Side-chain replacements in a minibinder against a mycobacterial DUF732 protein

A phenylalanine on a helix, near two histidines and a proline-rich loop, marks the binding site on this DUF732 domain-containing protein from Mycobacterium. The structures and binding effects described here were computed, and only experiments could confirm them.

Target sequence: MGVYLSRDKTATSPGPQTVTISASSAAIAPADGADAQFLSLLDGYGIKDNGKAAIRQRFMELGHHTCFLLLPPRPQSLELTVNNILSAQDQDTAAGNRWPMRFTHDDAEHLAQSAITAYCPSAQK

Starting 84-residue minibinder: MSKYMKKILEWAKKELGEPPYKLKITVLPAGPDLVEPGLMVYRDPNSPELAISKTVSKEEFKGLSAEELQEKAAEKIVEAIEEL

A model of the two together, with the target as the first chain:
Amino acid sequence: MGVYLSRDKTATSPGPQTVTISASSAAIAPADGADAQFLSLLDGYGIKDNGKAAIRQRFMELGHHTCFLLLPPRPQSLELTVNNILSAQDQDTAAGNRWPMRFTHDDAEHLAQSAITAYCPSAQK
Amino acid sequence: MSKYMKKILEWAKKELGEPPYKLKITVLPAGPDLVEPGLMVYRDPNSPELAISKTVSKEEFKGLSAEELQEKAAEKIVEAIEEL
């Protein structure tokens, strides 16, 4: 279980920049618009969490991480992100945390593409 | 504003040039004993243009208040920027 730090300061910013810090200590963070979109895209691809909050959280973590790998200043390839997702499943299985479905390469690619659409659409440029 | 946030803003300005922009700092899980403080920079509120992170030990973030977490995350993000 992880900790997310996020804070929105847009209402008080006097200069050209705004700082937003997100914080979440729960296994399930409240979905914002982007998280709900991501999960809806996964459902459309048939990528299921079977109602398991820990699995849903894991998928969101992988989705956010995909964007860290794809955006400047040091963008990686989509294939690297796909392999990272498949490796994460293998690591979780070895640790006794089996996912509700065995991902194919296509499933991992769909998760990565869903993350691009919901979290970092500029990465498609 | 903190010295780390100033360095982050200077870096974002160097990379994107044109304020205004929005900075989002997160600390994501990265493994059993690891976390990933990271930064995304936005001009369009729905589409980040830059992202940078650094994976570190969870121990560095234990016992911190929300404000201390923000400052520690900013520190790690500056370290990541300086390693580019």

In the starting model, the binder's first strand paired with target T18 and T20, while its second and third strands lay against that phenylalanine, F68. Each mutant was built on the running best, initially this design, and compared with it.

The first mutant combined E49->W and A51->R in the third strand. E49 grazed target L71, P72 and S122, while A51 packed against target F68 and L71 and made a backbone hydrogen bond with P72. Computed binding went down sharply, and the pair was dropped. No reliable pose emerged, perhaps because a long, charged arginine cannot fit the snug hydrophobic space around a methyl group, though the tryptophan may share the blame.

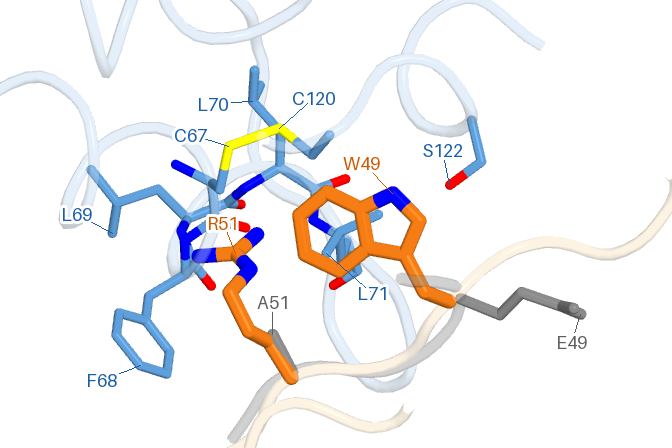
A51->R and E49->W laid onto the earlier pose, with old side chains gray, new ones orange and target residues, including F68 and L71, blue. In every panel, a dashed line is a polar contact in that particular model; some don't hold up in repeat predictions, and the text doesn't count them.

Next came S47->A and L50->F. Loop residue S47 rested on target P121 and hydrogen-bonded to the S122 backbone; L50, in the third strand, lay against target P72. This mutant was expected to be a weaker binder and was set aside. F50 reached target P73 as well, while A47 kept P121 but lacked the hydroxyl for the hydrogen bond. Either that loss or the ring's bulk could have been costly.

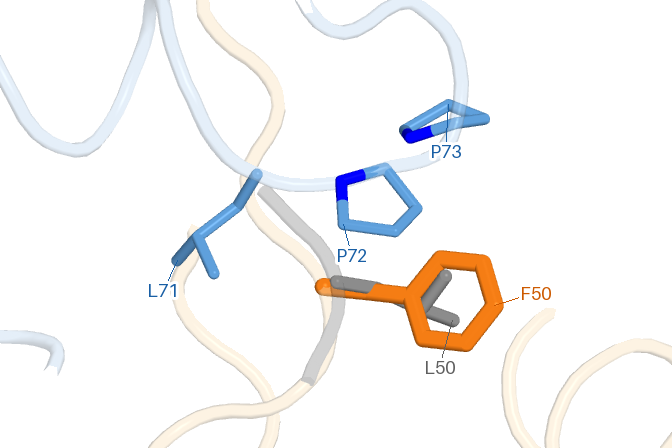
L50->F beside target L71, P72 and P73.

I25->F was paired with L84->K. In the first strand, I25 made a backbone hydrogen bond with target T20 and packed against I21, while the terminal L84 touched target P73 and R74. The pair was predicted to be neutral and was not kept. In a shifted pose, F25 only brushed target L5 and K84 had no stable partner, suggesting that the old contacts were replaceable.

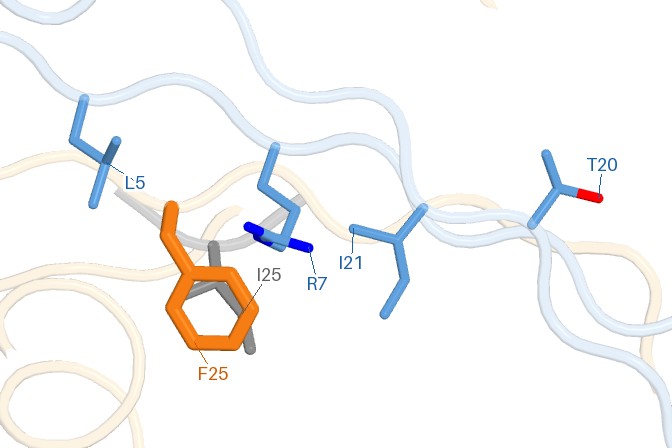
I25->F near target L5, T20 and I21.

Another mutant carried P29->N, T55->K and L69->I. P29, in the first strand, packed against target G2 and E61, loop residue T55 had no lasting contact, and L69, in the second helix, touched target L5. Computed binding went up, and this became the running best. N29 lightly touched target G2, R58 and E61, K55 grazed H65, and I69 kept L5. The binder also shifted, bringing its M40 onto target H64. That reseating may explain the gain, which cannot be assigned to one replacement.

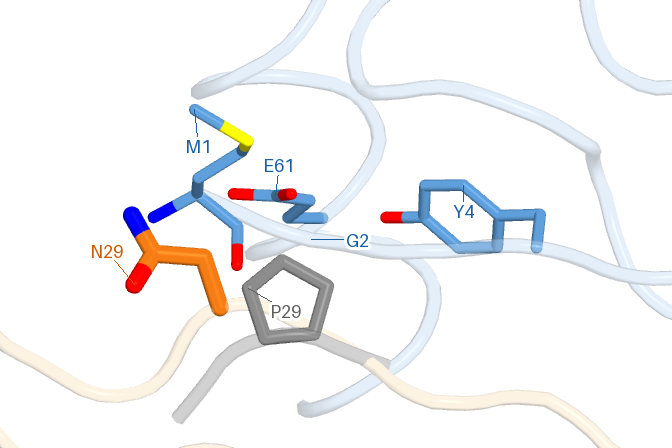
P29->N near target G2, Y4 and E61.

L28->S and L39->V shortened side chains in the first and second strands. L28 packed against target Y4, E61 and F68, which L39 only skimmed. Computed binding was essentially unchanged, so the running best stayed. S28 merely grazed target V3, V39 still skimmed F68, and binder M40 left H64. Despite its broad packing, L28 appeared dispensable.

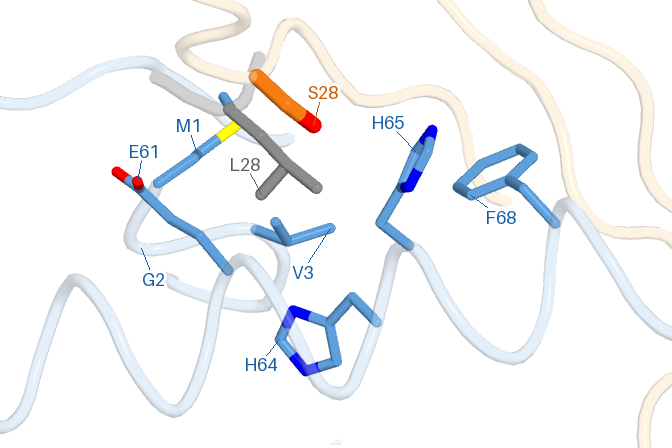
L28->S near target V3, E61 and F68.

L23->K, L28->V and K58->F followed. First-strand L23 now shared a backbone hydrogen bond with target I21, L28 lay on Y4, E61 and F68, and loop residue K58 brushed target M1. The set was predicted to be strongly deleterious and was discarded. The binder moved: K23 lost steady contact, V28 met target E61 and H65, and F58 met G15 and P16. Since serine had been tolerated at 28, disturbed strand pairing seems likelier than lost leucine packing as the cause.

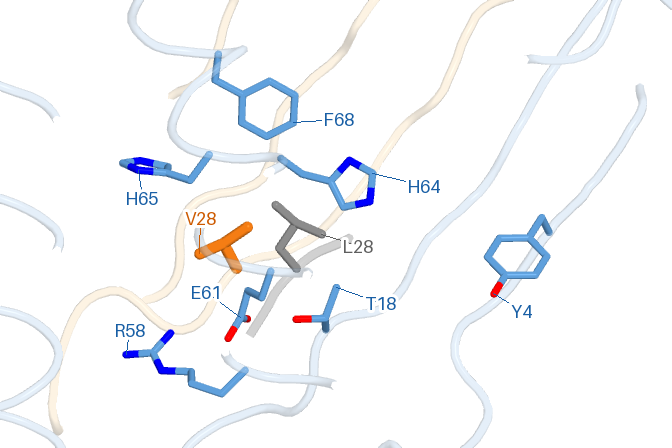
L28->V near target E61, H65 and F68.

The next mutant combined L9->R, L28->K and I52->H. L9, in the first helix, touched target V19, L28 covered Y4, E61 and F68, and third-strand I52 grazed F68. It was expected to be a much weaker binder and went no further. R9 hydrogen-bonded to target Q17, K28 moved to Q57, and H52 had no steady partner. Binder E15 gained a salt bridge with target R74, but binder W11, E36 and M40 left P73, H65 and F68, respectively. Polar groups in formerly hydrophobic positions may have unseated the binder.

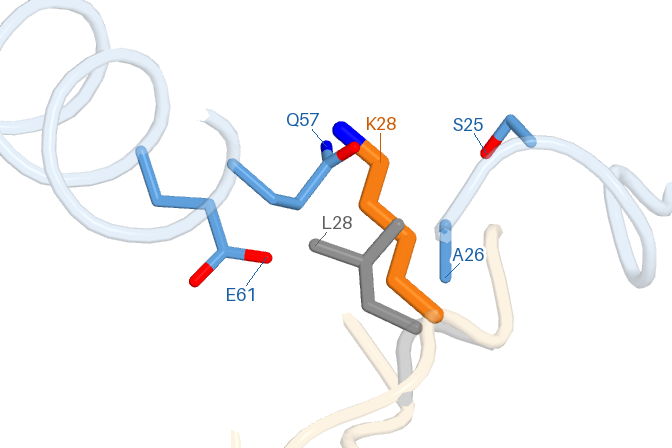
L28->K near target Q57 and E61, with the old binder laid onto the new pose.

P48->E came with E49->L. Loop residue P48 nestled against target L71, Y119 and C120, its backbone hydrogen-bonding to S122; E49 lightly touched L71, P72 and S122. Computed binding fell steeply, and neither was retained. E48 added hydrogen bonds to target S122 but lost Y119, L49 only grazed P72, and binder S47 lost its hold. Proline's rigid, nonpolar ring probably shaped this loop in a way that extra hydrogen bonds could not replace.

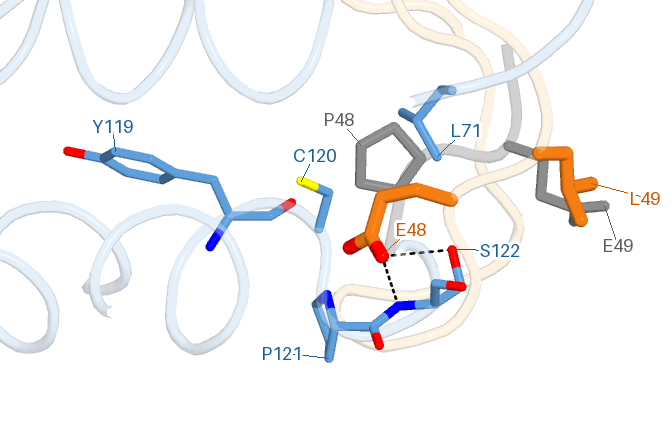
P48->E and E49->L beside target L71, Y119, C120 and S122.

K22->D and L39->W were tried together. First-strand K22 lay against target T20, and L39 skimmed F68. This pair was predicted to be highly deleterious and was dropped. D22 hydrogen-bonded to target S22 and W39 still only skimmed F68, while the binder shifted off H64 and P121. Aspartate's poor fit to strands or tryptophan's bulk might be responsible.

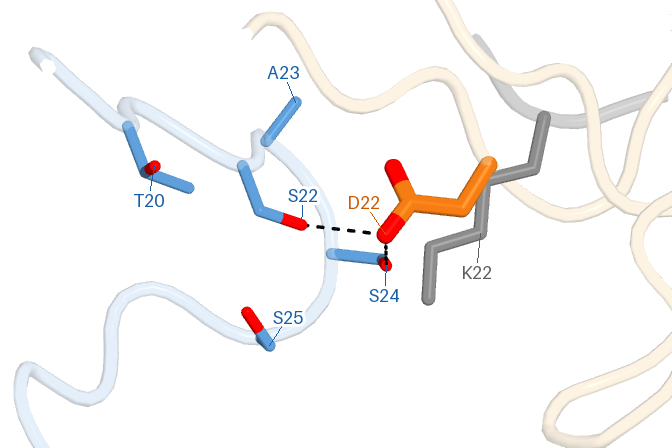
K22->D near target T20 and S22.

Then came L23->S, V27->I and Q70->E. L23 paired with the backbone of target I21, first-strand V27 brushed V3 and Y4, and Q70, in the second helix, packed against I21. Computed binding went down, leaving the running best in place. E70 formed a salt bridge with target R7 and I27 made only light contacts, while S23 disengaged and the binder's 47–48 loop loosened. The new charge pair apparently could not offset those losses.

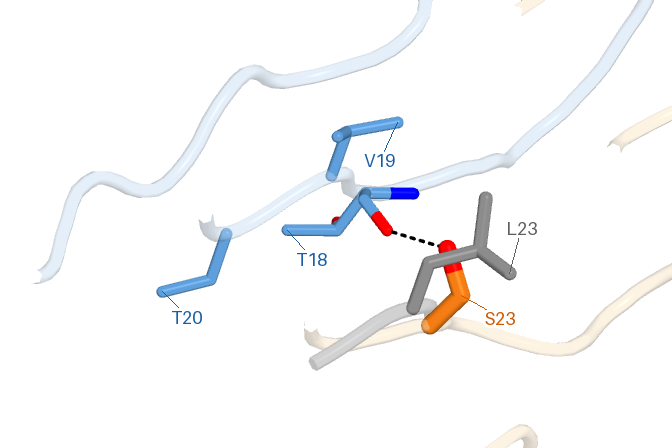
L23->S near target T18, V19 and T20.

A51->G and S53->P both altered the third strand, where A51 packed against target F68 and L71 and S53 against F68. The mutant was expected to be a far weaker binder and was rejected. G51 kept the backbone bond to target P72 but lost its packing, and P53 still touched F68. Removing the methyl group probably left a gap, and both glycine and proline tend to destabilize strands.

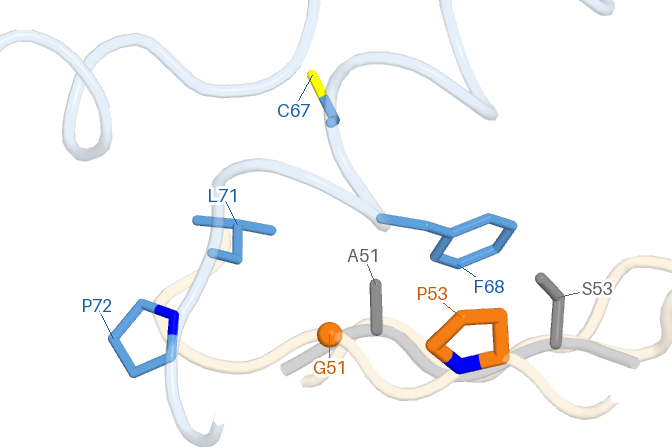
A51->G and S53->P beside target F68, L71 and P72.

E36->D was combined with I52->Y. Second-strand E36 hydrogen-bonded to target H65, and I52 grazed F68. Computed binding dropped a long way, so both were abandoned. D36 kept its bond, and Y52 reached target P73, but binder W11 lost P73 and M40 lost H64. The tyrosine may have displaced W11, or the shorter acid may have pulled the sheet out of position.

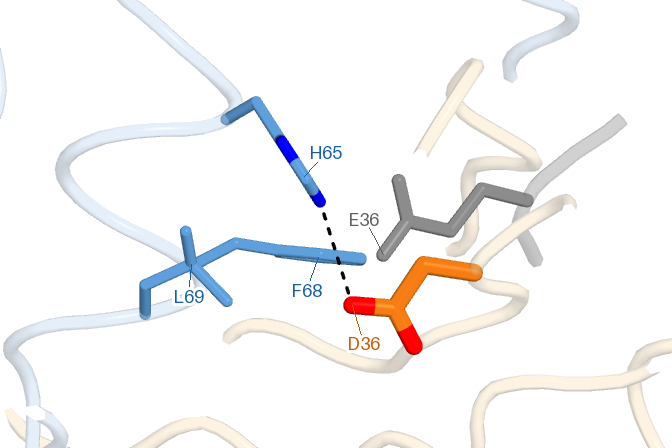
E36->D beside target H65, F68 and L69.

L23->I, P48->K and E49->K came next. L23 paired with target I21, P48 sat against L71, Y119 and C120, and E49 lightly touched L71, P72 and S122. The combination was predicted to be severely deleterious and was not carried forward. I23 only brushed target V19. K49 reached L71 and the Y119 backbone, but K48 had no stable contact and binder S47 let go, again suggesting that the loop depended on its proline.

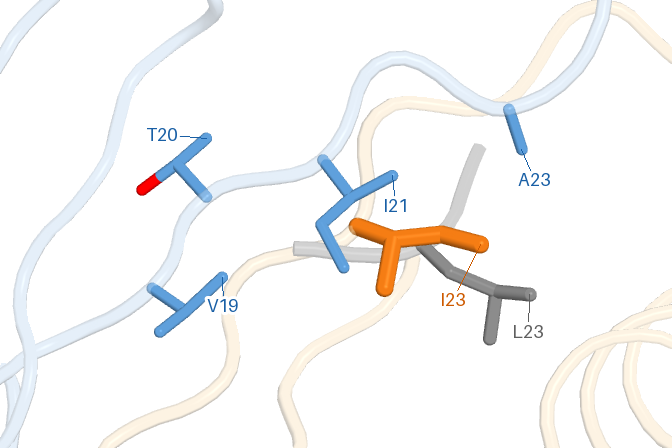
L23->I near target V19, T20 and I21.

In the mutant with I25->M and S47->H, the original isoleucine grazed target L5 and I21, and the serine touched P121 and bonded to the S122 backbone. Computed binding went down greatly, and the running best stood. M25 had no steady partner, and H47 kept only P121. These modest contact changes do not explain so large a drop.

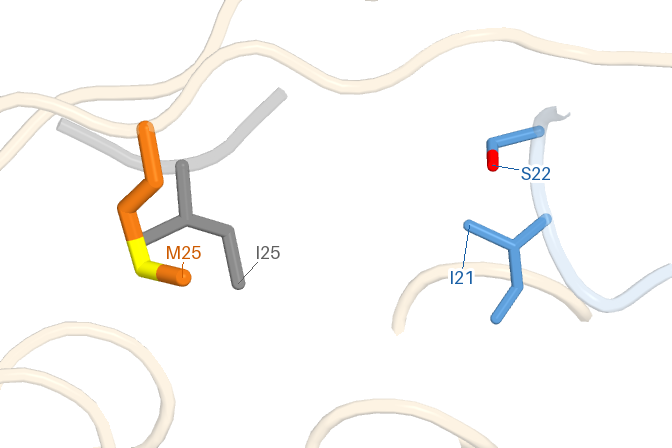
I25->M near target I21 and S22.

V35->I, G38->A and I52->H involved only light contacts: second-strand V35 with target M1, and G38 and I52 with F68. This mutant was expected to be a much weaker binder and was discarded. None of the new residues held a contact, and the shifted binder lost E36's bond to target H65 and S53's packing on F68. The original residues may have mattered mainly for the shape of the sheet.

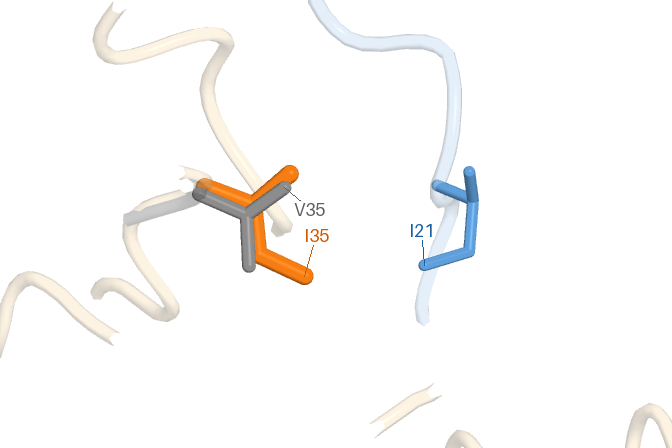
V35->I near target I21, with the old binder laid onto the new pose.

M40->F and S53->H placed rings in the second and third strands. M40 packed against target H64, C67 and F68, and S53 against F68. The pair was predicted to be beneficial and became the running best. F40 kept the methionine's partners and added target L71, while H53 packed on F68 and hydrogen-bonded to its backbone. Binder T26 also settled onto F68. Fuller enclosure of this hydrophobic patch probably helped, although neither replacement was tested alone.

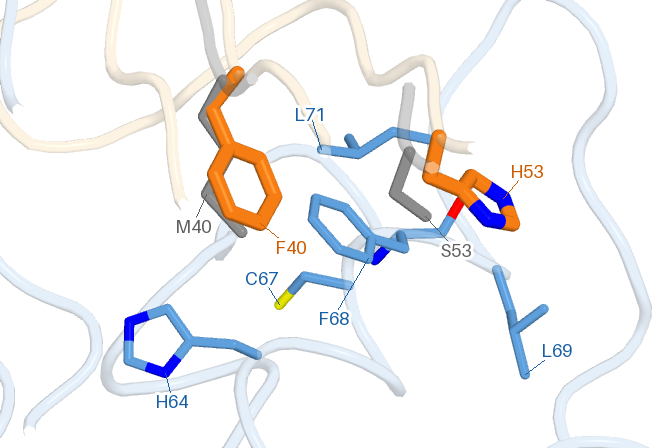
M40->F and S53->H around target H64, C67, F68 and L71.

K22->Y, V27->Y and I52->Y followed. K22 now lay against target P30, V27 brushed Y4, and I52 grazed F68. Computed binding went down, and the tyrosines were not kept. Y22 and Y27 made only glancing contacts. Y52 again took target P73 as binder W11 lost it, strengthening the inference that they competed for the same surface.

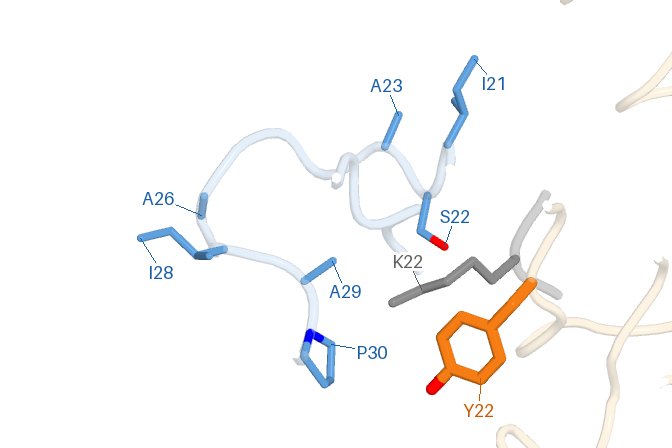
K22->Y near target S22 and P30.

Y21->H, L23->Y and S47->Q were also combined. Loop residue Y21 had no steady partner, L23 by now only grazed target T20, and S47 touched P121 and hydrogen-bonded to S122. The set was predicted to be neutral and was not adopted. H21 and Y23 made no lasting contacts, and Q47 kept only P121. In this background, at least, the serine's hydrogen bonds seemed unnecessary.

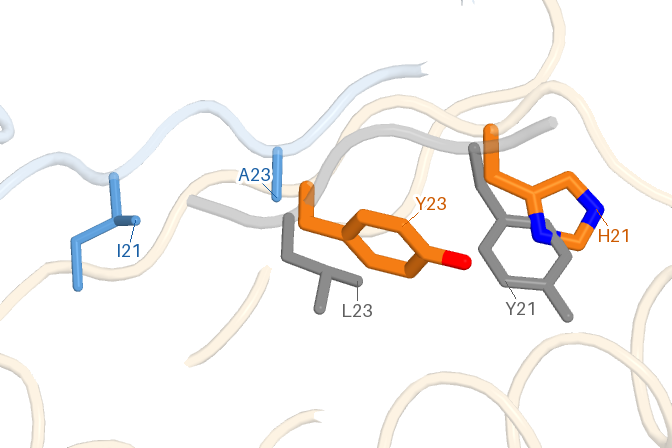
L23->Y and Y21->H near target I21 and A23.

The overall best carried P29->N, M40->F, S53->H, T55->K and L69->I. It had a confidently modelled interface and was expected to be a much stronger binder than the starting design.

Final sequence: MSKYMKKILEWAKKELGEPPYKLKITVLNAGPDLVEPGLFVYRDPNSPELAIHKKVSKEEFKGLSAEEIQEKAAEKIVEAIEEL

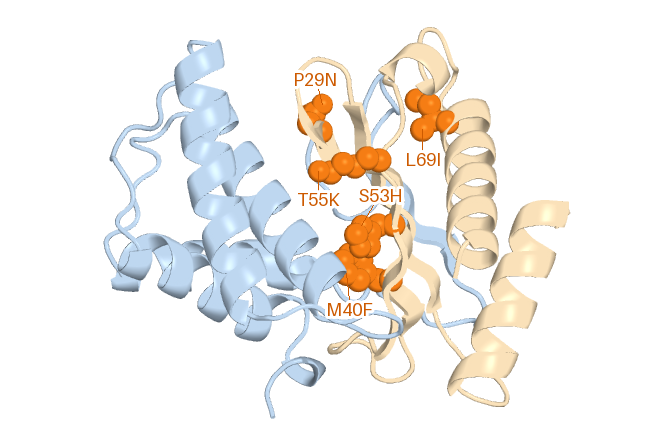
The final complex, with the target pale blue, the binder pale orange and side chains that differ from the start as orange spheres.

The predictions favor a binder that encloses target F68 and L71, using an aromatic ring at 40, a small alanine at 51 and a histidine at 53 that can both pack and hydrogen-bond. They favor proline at 48 against target Y119 and C120, glutamate at 36 facing H65, and isoleucine at 52, leaving P73 to binder W11. In the final model, the first strand also paired with the target through I25, and N29 hydrogen-bonded to target Y4. Binder positions 25, 28, 47 and 84 each tolerated a replacement in some combination.

The predictions argue against charge at 48, arginine or glycine at 51, rings at 52 and proline at 53, although all were tested alongside other replacements. Added hydrogen bonds and salt bridges did not rescue computed binding when the packing around target F68 and the nearby loops was disturbed.